# Shaping a nanobody against CutA

The target is the divalent-cation tolerance protein CutA. Its site combines a helical face, a strand surface bearing aromatic and acidic side chains, and a loop between them.

Target sequence: MEYIVIFATTPIEDGKKIAKHLIEGKTAVCVNVIPKVYSIFWWEGKIEECDEALLVIKTEKTRLDEVINSIKDIHPYEVPEIIAVSIIGGNKKYLDWLTESLAL

Starting nanobody: EVQLVESGGGLVQPGGSLRLSCAASGFAIKGNTTIGWVRRAPGKGEELVARIHPFSGTTSYADSVKGRFTISADISKNTAYLQMNSLRVEDTAVYYCAKFRRLMPGDFITIEYWGQGTLVTVSS

Computed backbone of the complex, before any changes:
């Protein structure tokens, strides 16, 4: 089984609500919410800055499209940041728990 | 075809209440749909009155209406509402339902679709 971490940013007030939505929908098993990050980015030729929440979403690689679509269905931005990286390894019991939890 | 159809406007005395409705068609009000109300009073420009993000329940209000107006949305009826209490003469305006858009973090919130407007007149 291949596992991934998905990173997504949200308005601060929406982070926990979106995390719960993903868990309740069984597209992800564990979501950490970092309640405040500073987002610094280029927009229309200028550097912009704002505060956001950061979601750290753990799931199976096969759930990536479901997670992306689930976030897009409720996210206040038209183009939300949703990017994934592979988990190359980890605590076997934790990773087994991810698979078992998604199977329920 | 996208339409936003307002109703519930009319003549009311100061201190009174009205409830505006906005029926949407041509799109669904979903968890990600920011919808709200803008007004134009005589001799004034546009003022953002209220908006709501239905999934989170997050609301925003103009300072001039805080504590008196309440916005809500009913996804099952594809309708947004503005409850206006303790109305004042300065609330007299044409009220437009609007579907808002926000592209990315820090972006200026813009209006994607406008309704036709409903007149609210507050006078003795």
């Amino acid at each position: 089984m291949e596992y991934i971490v998905i990173f997504a940013t949200t308005p601060i007030e929406d982070g926990k609500k979106i995390a719960k939505h993903l868990i309740e929908g069984k597209t992800a098993v564990c979501v950490n919410v970092i309640p405040k990050v500073y987002s610094i980015f280029w927009w229309e030729g200028k550097i912009e800055e704002c505060d956001e929440a950061l979601l750290v979403i753990k799931t199976e690689k096969t759930r990536l499209d479901e997670v992306i679509n689930s976030i897009k269905d409720i996210h206040p931005y038209e183009v939300p940041e949703i990017i994934a990286v592979s988990i190359i390894g980890g605590n076997k019991k934790y990773l087994d728990w991810l698979t078992e939890s998604l199977a329920l | 075809e996208v339409q936003l159809v307002e109703s519930g406007g009319g003549l009311v005395q100061p201190g009174g209440s009205l409830r505006l409705s906005c029926a949407a068609s041509g799109f669904a009000i979903k968890g990600n749909t920011t919808i709200g109300w803008v007004r134009r009073a005589p001799g004034k420009g546009e003022e953002l009155v209220a908006r709501i993000h239905p999934f989170s329940g997050t609301t925003s209000y103009a300072d001039s209406v805080k504590g008196r107006f309440t916005i809500s949305a009913d996804i099952s009826k594809n309708t947004a509402y503005l409850q206006m209490n303790s109305l004042r003469v300065e609330d007299t305006a044409v009220y437009y339902c609007a579907k808002f858009r926000r592209l990315m973090p820090g972006d200026f919130i813009t209006i994607e679709y406008w309704g036709q407007g409903t007149l609210v007149t507050v006078s003795s």

Every structure and outcome here is computed, and none comes from an experiment. Residues are numbered sequentially along each chain, not by an antibody scheme. All mutations are in the binder, and each mutant is built from and compared with the working design, the best so far.

## CDR3 and the target's aromatic patch

Binder R101 forms a salt bridge with target E78, and binder M104 rests on target W43. What does R101H/M104L do?

Prediction: The mutant underperforms in silico and is set aside. It cannot be placed reliably on the target, so its contacts are unknown. A mostly neutral histidine would probably weaken the charge pairing, but either mutation could be responsible.

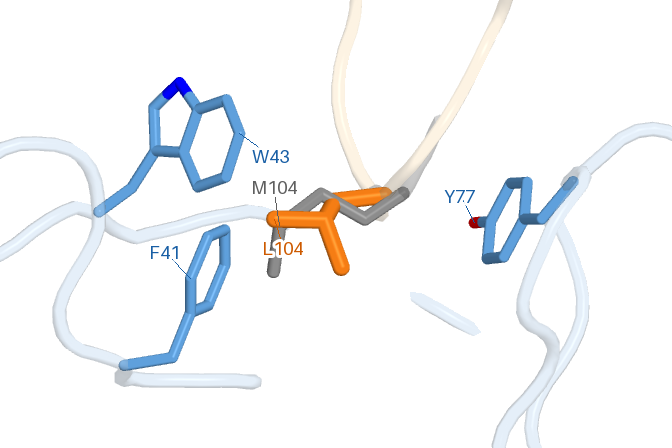
M104L near target F41, W43 and Y77, with the old side chain gray, the new one orange and target residues blue. Only one of the repeated predictions is pictured each time, with dashes for its possible hydrogen bonds; the discussion ignores those that don't recur across predictions.

Binder P105 sits against target F41, E52 and Y77. How does P105K fare?

Prediction: It comes out ahead and becomes the working design. Lysine keeps those contacts, reaches target C50 and forms salt bridges with target E52 and E81. Its hydrocarbon stem likely suits the aromatic rings while its positive tip complements the acids.

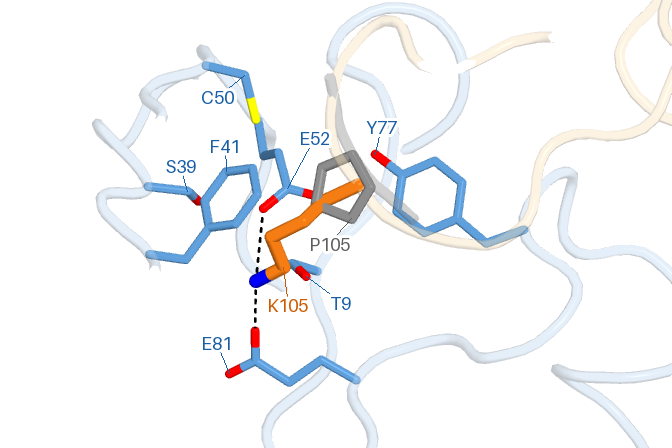
P105K among target F41, C50, E52, Y77 and E81.

Binder T34 has no stable target contact, while M104 leans on target W43. What follows from T34I/M104V?

Prediction: The modelled interface improves, and both mutations are carried forward. I34 meets target P76, and V104 still reaches W43. The added nonpolar contact is a plausible reason, although the pair must share the credit.

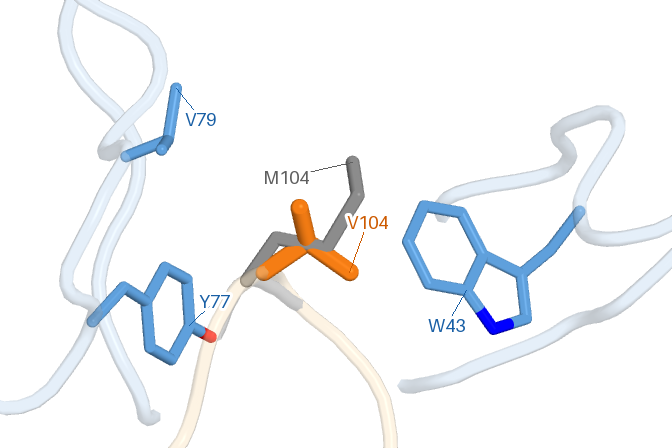
M104V beside target W43, Y77 and V79.

In the working design, binder L103 touches target W43 and E78 and makes backbone hydrogen bonds with E78 and V79. Binder F108 lies against target F41, W43 and E48. What about L103I/F108G?

Prediction: This mutant scores below the working design. I103 retains the backbone bonds and the W43 contact, but G108 makes no lasting contact. Removing a phenyl ring from the aromatic patch is the likelier cost.

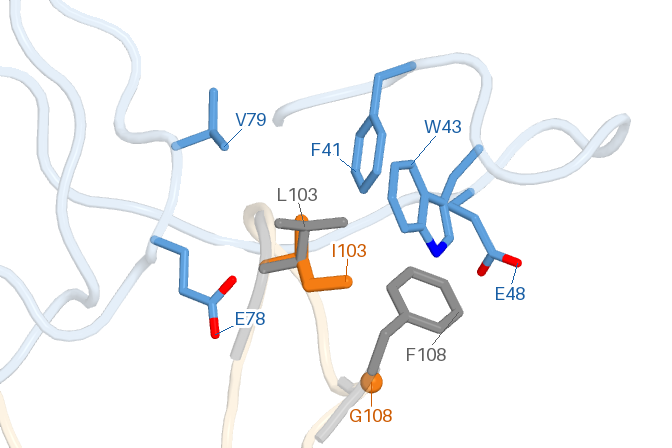
L103I/F108G with target F41, W43, E48, E78 and V79.

## CDR1 and the neighbouring loops

Binder N32 hydrogen-bonds to the backbone of target K72 and D73 and nestles against D73 and I74. Binder V104 touches target W43. Where does N32L/V104L land?

Prediction: It falls far behind. L104 contacts target W43 and V79, but L32 only grazes the target, and binder I34 loses P76. Leucine cannot reproduce asparagine's side-chain hydrogen bond, which may loosen CDR1 as a whole.

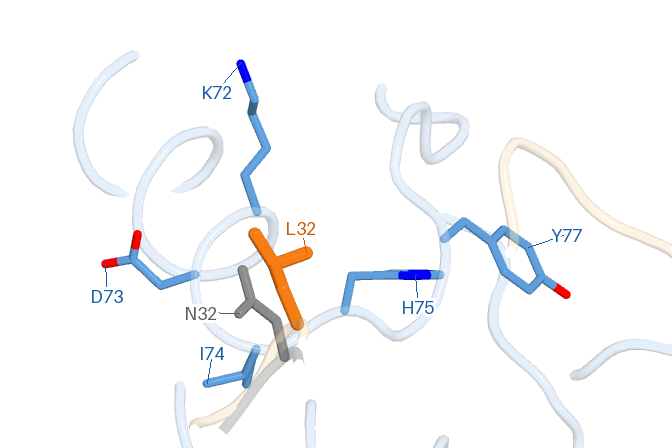
N32L near target K72, D73, I74 and H75.

Binder G31 just brushes target D73 and I74, whereas F55 lies among target K17, I18, H21 and I74. How does G31Y/F55L compare?

Prediction: The modelled interface deteriorates sharply. Y31 hydrogen-bonds to K17 and touches I74, but L55 disengages. Binder N32 trades its K72 and D73 interactions for contact with target P76, and binder K105 gains a hydrogen bond to target T9. The gains apparently cannot replace the original grip on the helices.

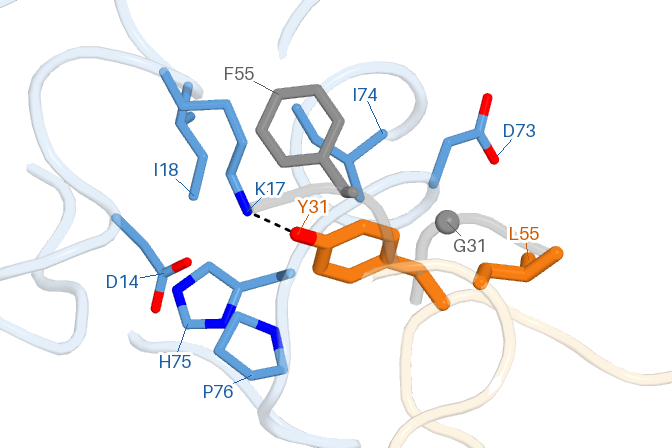
G31Y/F55L with target K17, I18, D73, I74 and P76.

Like G31 beside target D73 and I74, binder G106 makes only glancing contact, in its case with target F41 and C50. What happens with G31T/G106P?

Prediction: The effect is strongly negative, and no dependable binding geometry emerges. Glycine permits backbone shapes that threonine and especially proline resist, so either loop may be distorted.

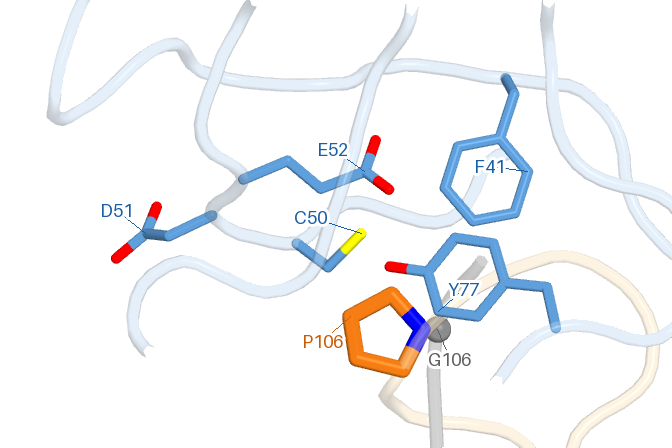
G106P near target F41, C50, E52 and Y77.

Binder N32 still holds the helix end at target K72 to I74, and G106 skims target F41 and C50. What does N32R/G106A bring?

Prediction: It scores far below the working design. R32 keeps the backbone bond to D73 and touches target I74 and H75, but loses the K72 bond. A106 meets target F41 and W43, while binder F55, L103 and F108 lose target I18, W43 and F41, respectively. Both larger residues may displace their neighbours.

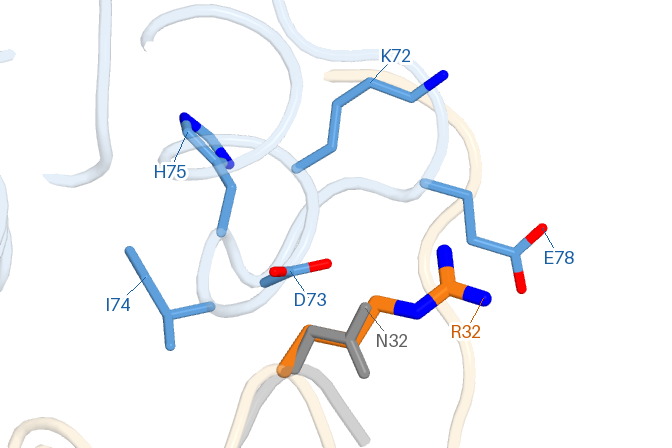
N32R beside target K72, D73, I74 and H75.

## The CDR3 tip and CDR2

Binder V104 rests against target W43. Does V104I, one carbon larger, change anything?

Prediction: The two designs come out about level, and valine stays. Isoleucine reaches target F41 as well as W43, so an extra contact need not bring a predicted gain.

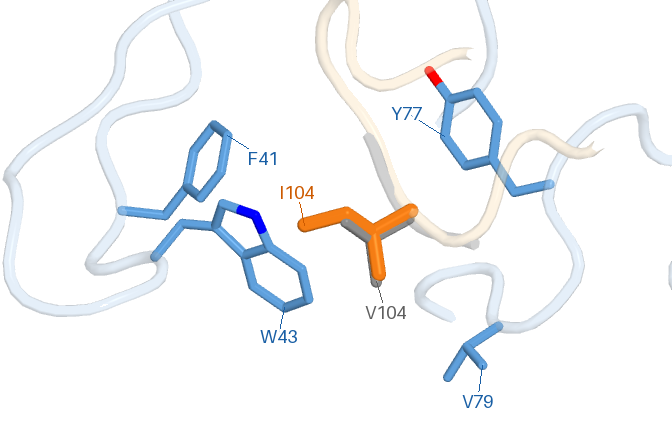
V104I with target F41, W43, Y77 and V79.

Binder G106 lies at the fringe of target F41 and C50. What does G106M do on its own?

Prediction: It underperforms badly in silico. Methionine covers target F41, W43 and E48, but binder L103 loses W43, and binder F108 loses both F41 and W43. The new side chain seems to compete for surface the binder already uses.

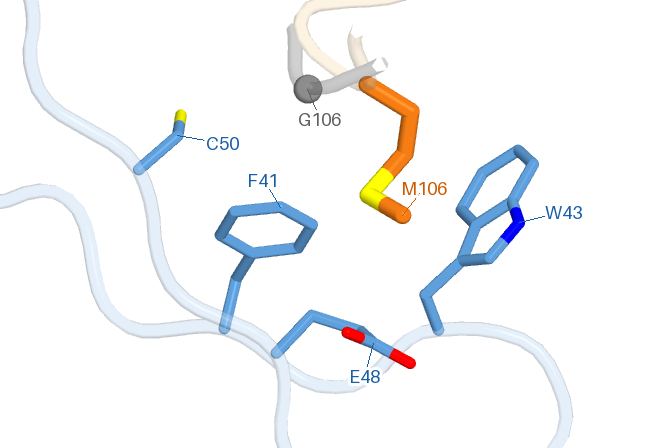
G106M among target F41, W43, E48 and C50.

Binder F55 contacts target K17, I18, H21 and I74. Binder R102 lies along target Y77 and pairs its backbone with that of E78. How does F55Y/R102S turn out?

Prediction: It comes out far behind, with no trustworthy placement to explain why. The added hydroxyl may fit poorly between the helices, or serine may be too short to cover Y77.

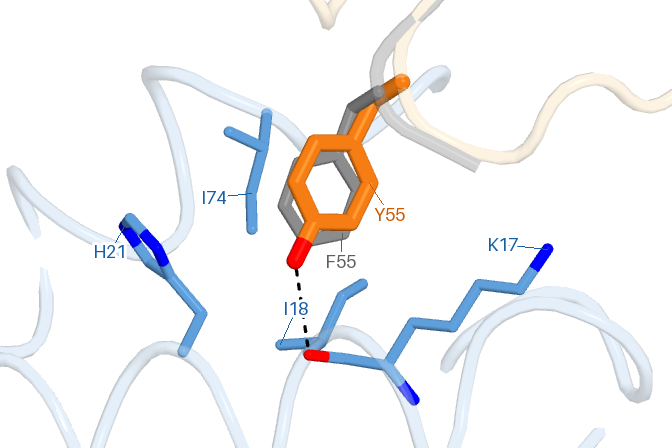
F55Y near target K17, I18, H21 and I74.

Binder H53 hydrogen-bonds to the backbone of target I74 and leans on P76. What is the effect of H53T?

Prediction: The effect is negative. T53 has no persistent contact, binder N32 loses its backbone bond to target D73, and binder I34 leaves P76. Histidine probably supplies reach that threonine lacks and helps seat CDR1 too.

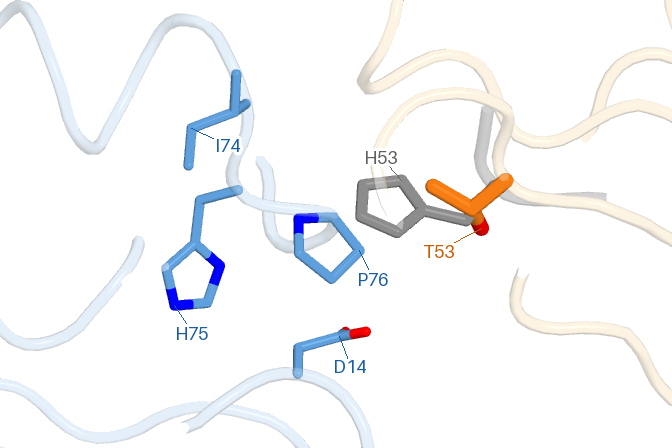
H53T with target D14, I74, H75 and P76.

Return to binder G106 and its faint contact with target F41 and C50. How does the branched side chain of G106L fare?

Prediction: It scores below the working design. Leucine contacts target F41, W43 and E48, while binder F108 gives up F41 and E48. The penalty is smaller than with methionine, but it suggests the same competition.

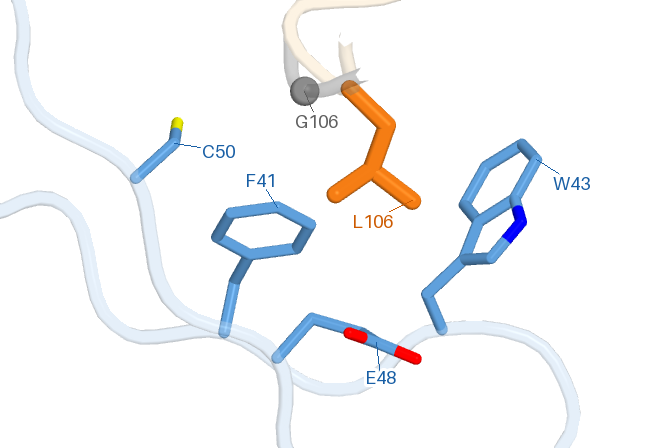
G106L among target F41, W43, E48 and C50.

Binder K105 touches target F41, C50 and Y77 and forms salt bridges with E52 and E81. What comes of K105N?

Prediction: The modelled interface deteriorates greatly. Asparagine stays against C50, E52 and Y77 and hydrogen-bonds to the latter two, but the salt bridges and F41 contact disappear. A short, neutral amide seems a poor substitute for lysine's reach and charge.

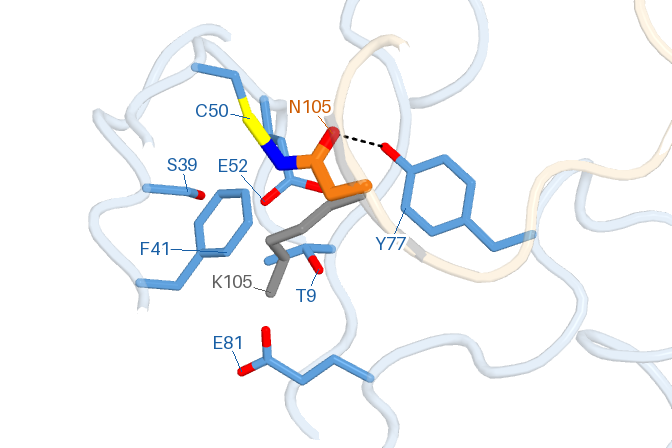
K105N with target F41, C50, E52, Y77 and E81.

Binder P54 makes no sustained target contact. Binder L103 touches target W43 and E78 and bonds to the backbone of E78 and V79. Where does P54V/L103V land?

Prediction: It outperforms the working design in silico, and both mutations are kept. V54 remains without a stable contact, and V103 preserves the backbone bonds while shedding leucine's packing. The contacts do not explain the gain, and neither mutation can be credited alone.

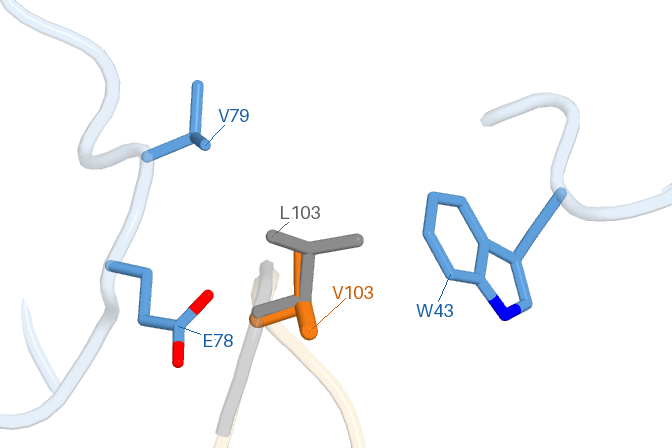
L103V beside target W43, E78 and V79.

Binder S56 hydrogen-bonds to target D14 and, through its backbone, to K17. Binder F108 covers target F41, W43 and E48. What about S56Y/F108V?

Prediction: The mutant falls far behind, and its position on the target is uncertain. Tyrosine may crowd a spot that suits serine, and valine may be too small to span the aromatic patch.

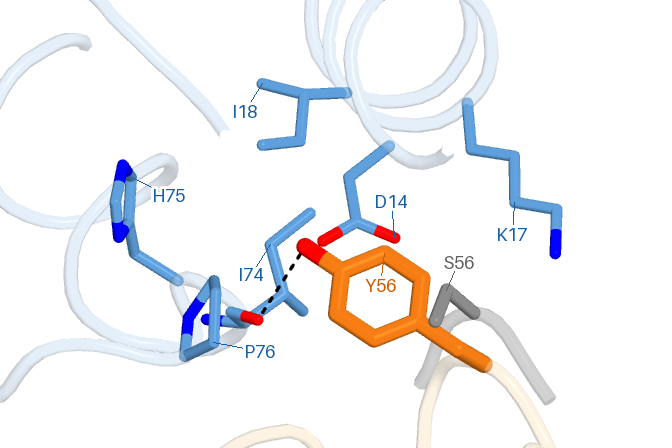
S56Y near target D14, K17, I18 and I74.

## Around the target's P76 to E81 loop

Binder R101 pairs with target E78, and binder K105 with target E52 and E81. What does R101Y/K105E do?

Prediction: The effect is large and negative. Y101 touches E78 without a salt bridge. E105 keeps lysine's packing partners but puts a negative charge near E52 and E81. Because the packing survives, lost attraction and added repulsion are the likely causes.

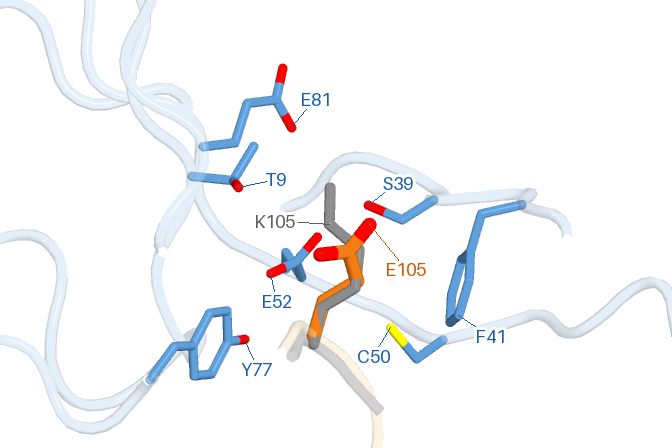
K105E among target F41, C50, E52, Y77 and E81.

Binder I34 rests on target P76. How does I34Y compare?

Prediction: It underperforms in silico. Tyrosine also contacts P76, so the contacts offer no clear explanation, though its bulk may be harder to accommodate.

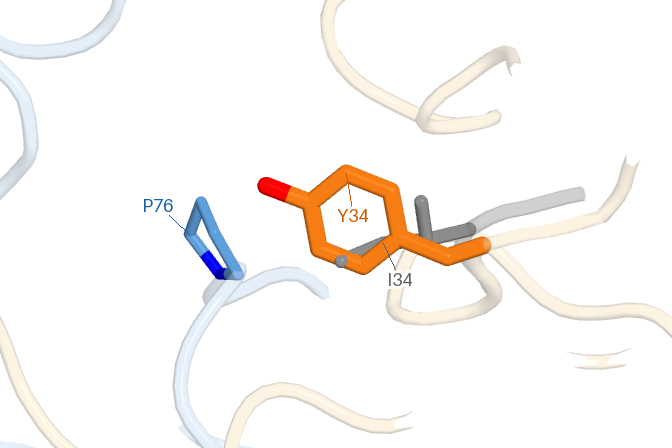
I34Y beside target P76.

Binder R102 contacts target Y77 and the backbone of E78, while V104 touches target W43. What follows from R102F/V104W?

Prediction: The pair scores below the working design. Existing contacts persist, F102 adds target P76, and W104 adds target V79. The added contacts do not account for the decline, but the large rings may strain CDR3.

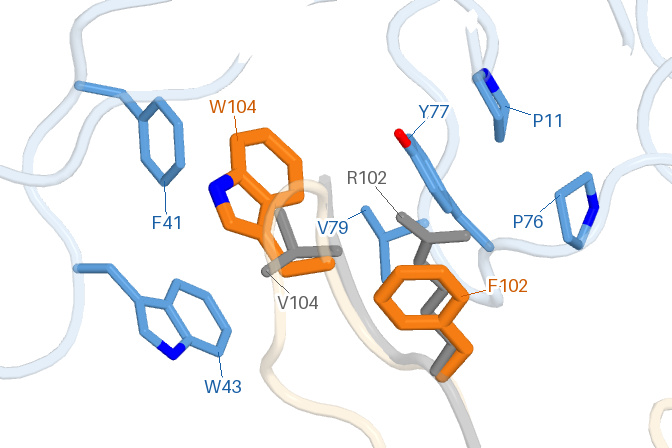
R102F/V104W with target W43, P76, Y77 and V79.

## The whole interface

The best design carries T34I/P54V/L103V/M104V/P105K. It comes out far ahead of the starting nanobody in the prediction, and its interface is modelled with confidence.

Final sequence: EVQLVESGGGLVQPGGSLRLSCAASGFAIKGNTIIGWVRRAPGKGEELVARIHVFSGTTSYADSVKGRFTISADISKNTAYLQMNSLRVEDTAVYYCAKFRRVVKGDFITIEYWGQGTLVTVSS

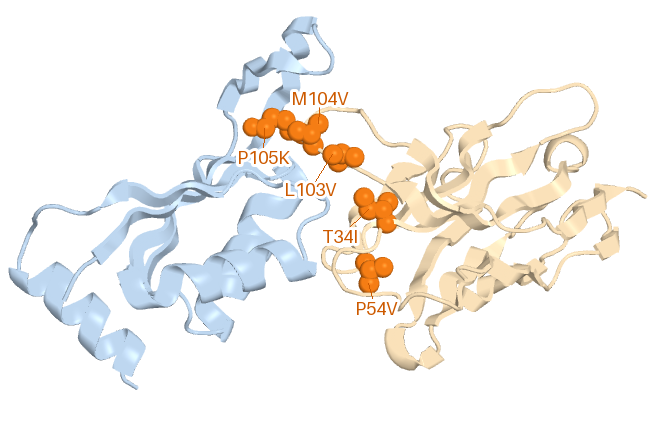
The final complex, with the target pale blue, the binder pale orange and side chains that differ from the start as orange spheres.

What does CutA want from a binder? The predictions most clearly favor a long, positive side chain at binder position 105, where lysine reaches past target F41 and Y77 to E52 and E81. Nearby, the favored design pairs binder R101 with target E78 and bonds the backbone of binder positions 102 and 103 to target E78 and V79. Valine or isoleucine at binder position 104 suffices against target W43, while binder F108 covers the aromatic patch and G106 appears to leave it room.

On the helical side, the predictions favor binder H53 for its bond to the backbone of target I74, and isoleucine over tyrosine at binder position 34. They also support keeping the binder's polar N32, aromatic F55 and small S56, although that evidence, like the evidence for R101 and F108, comes from paired mutations.

The computed results argue against a short neutral or acidic residue at 105, added bulk at 106, and large side chains that gain contacts by displacing those the binder already makes.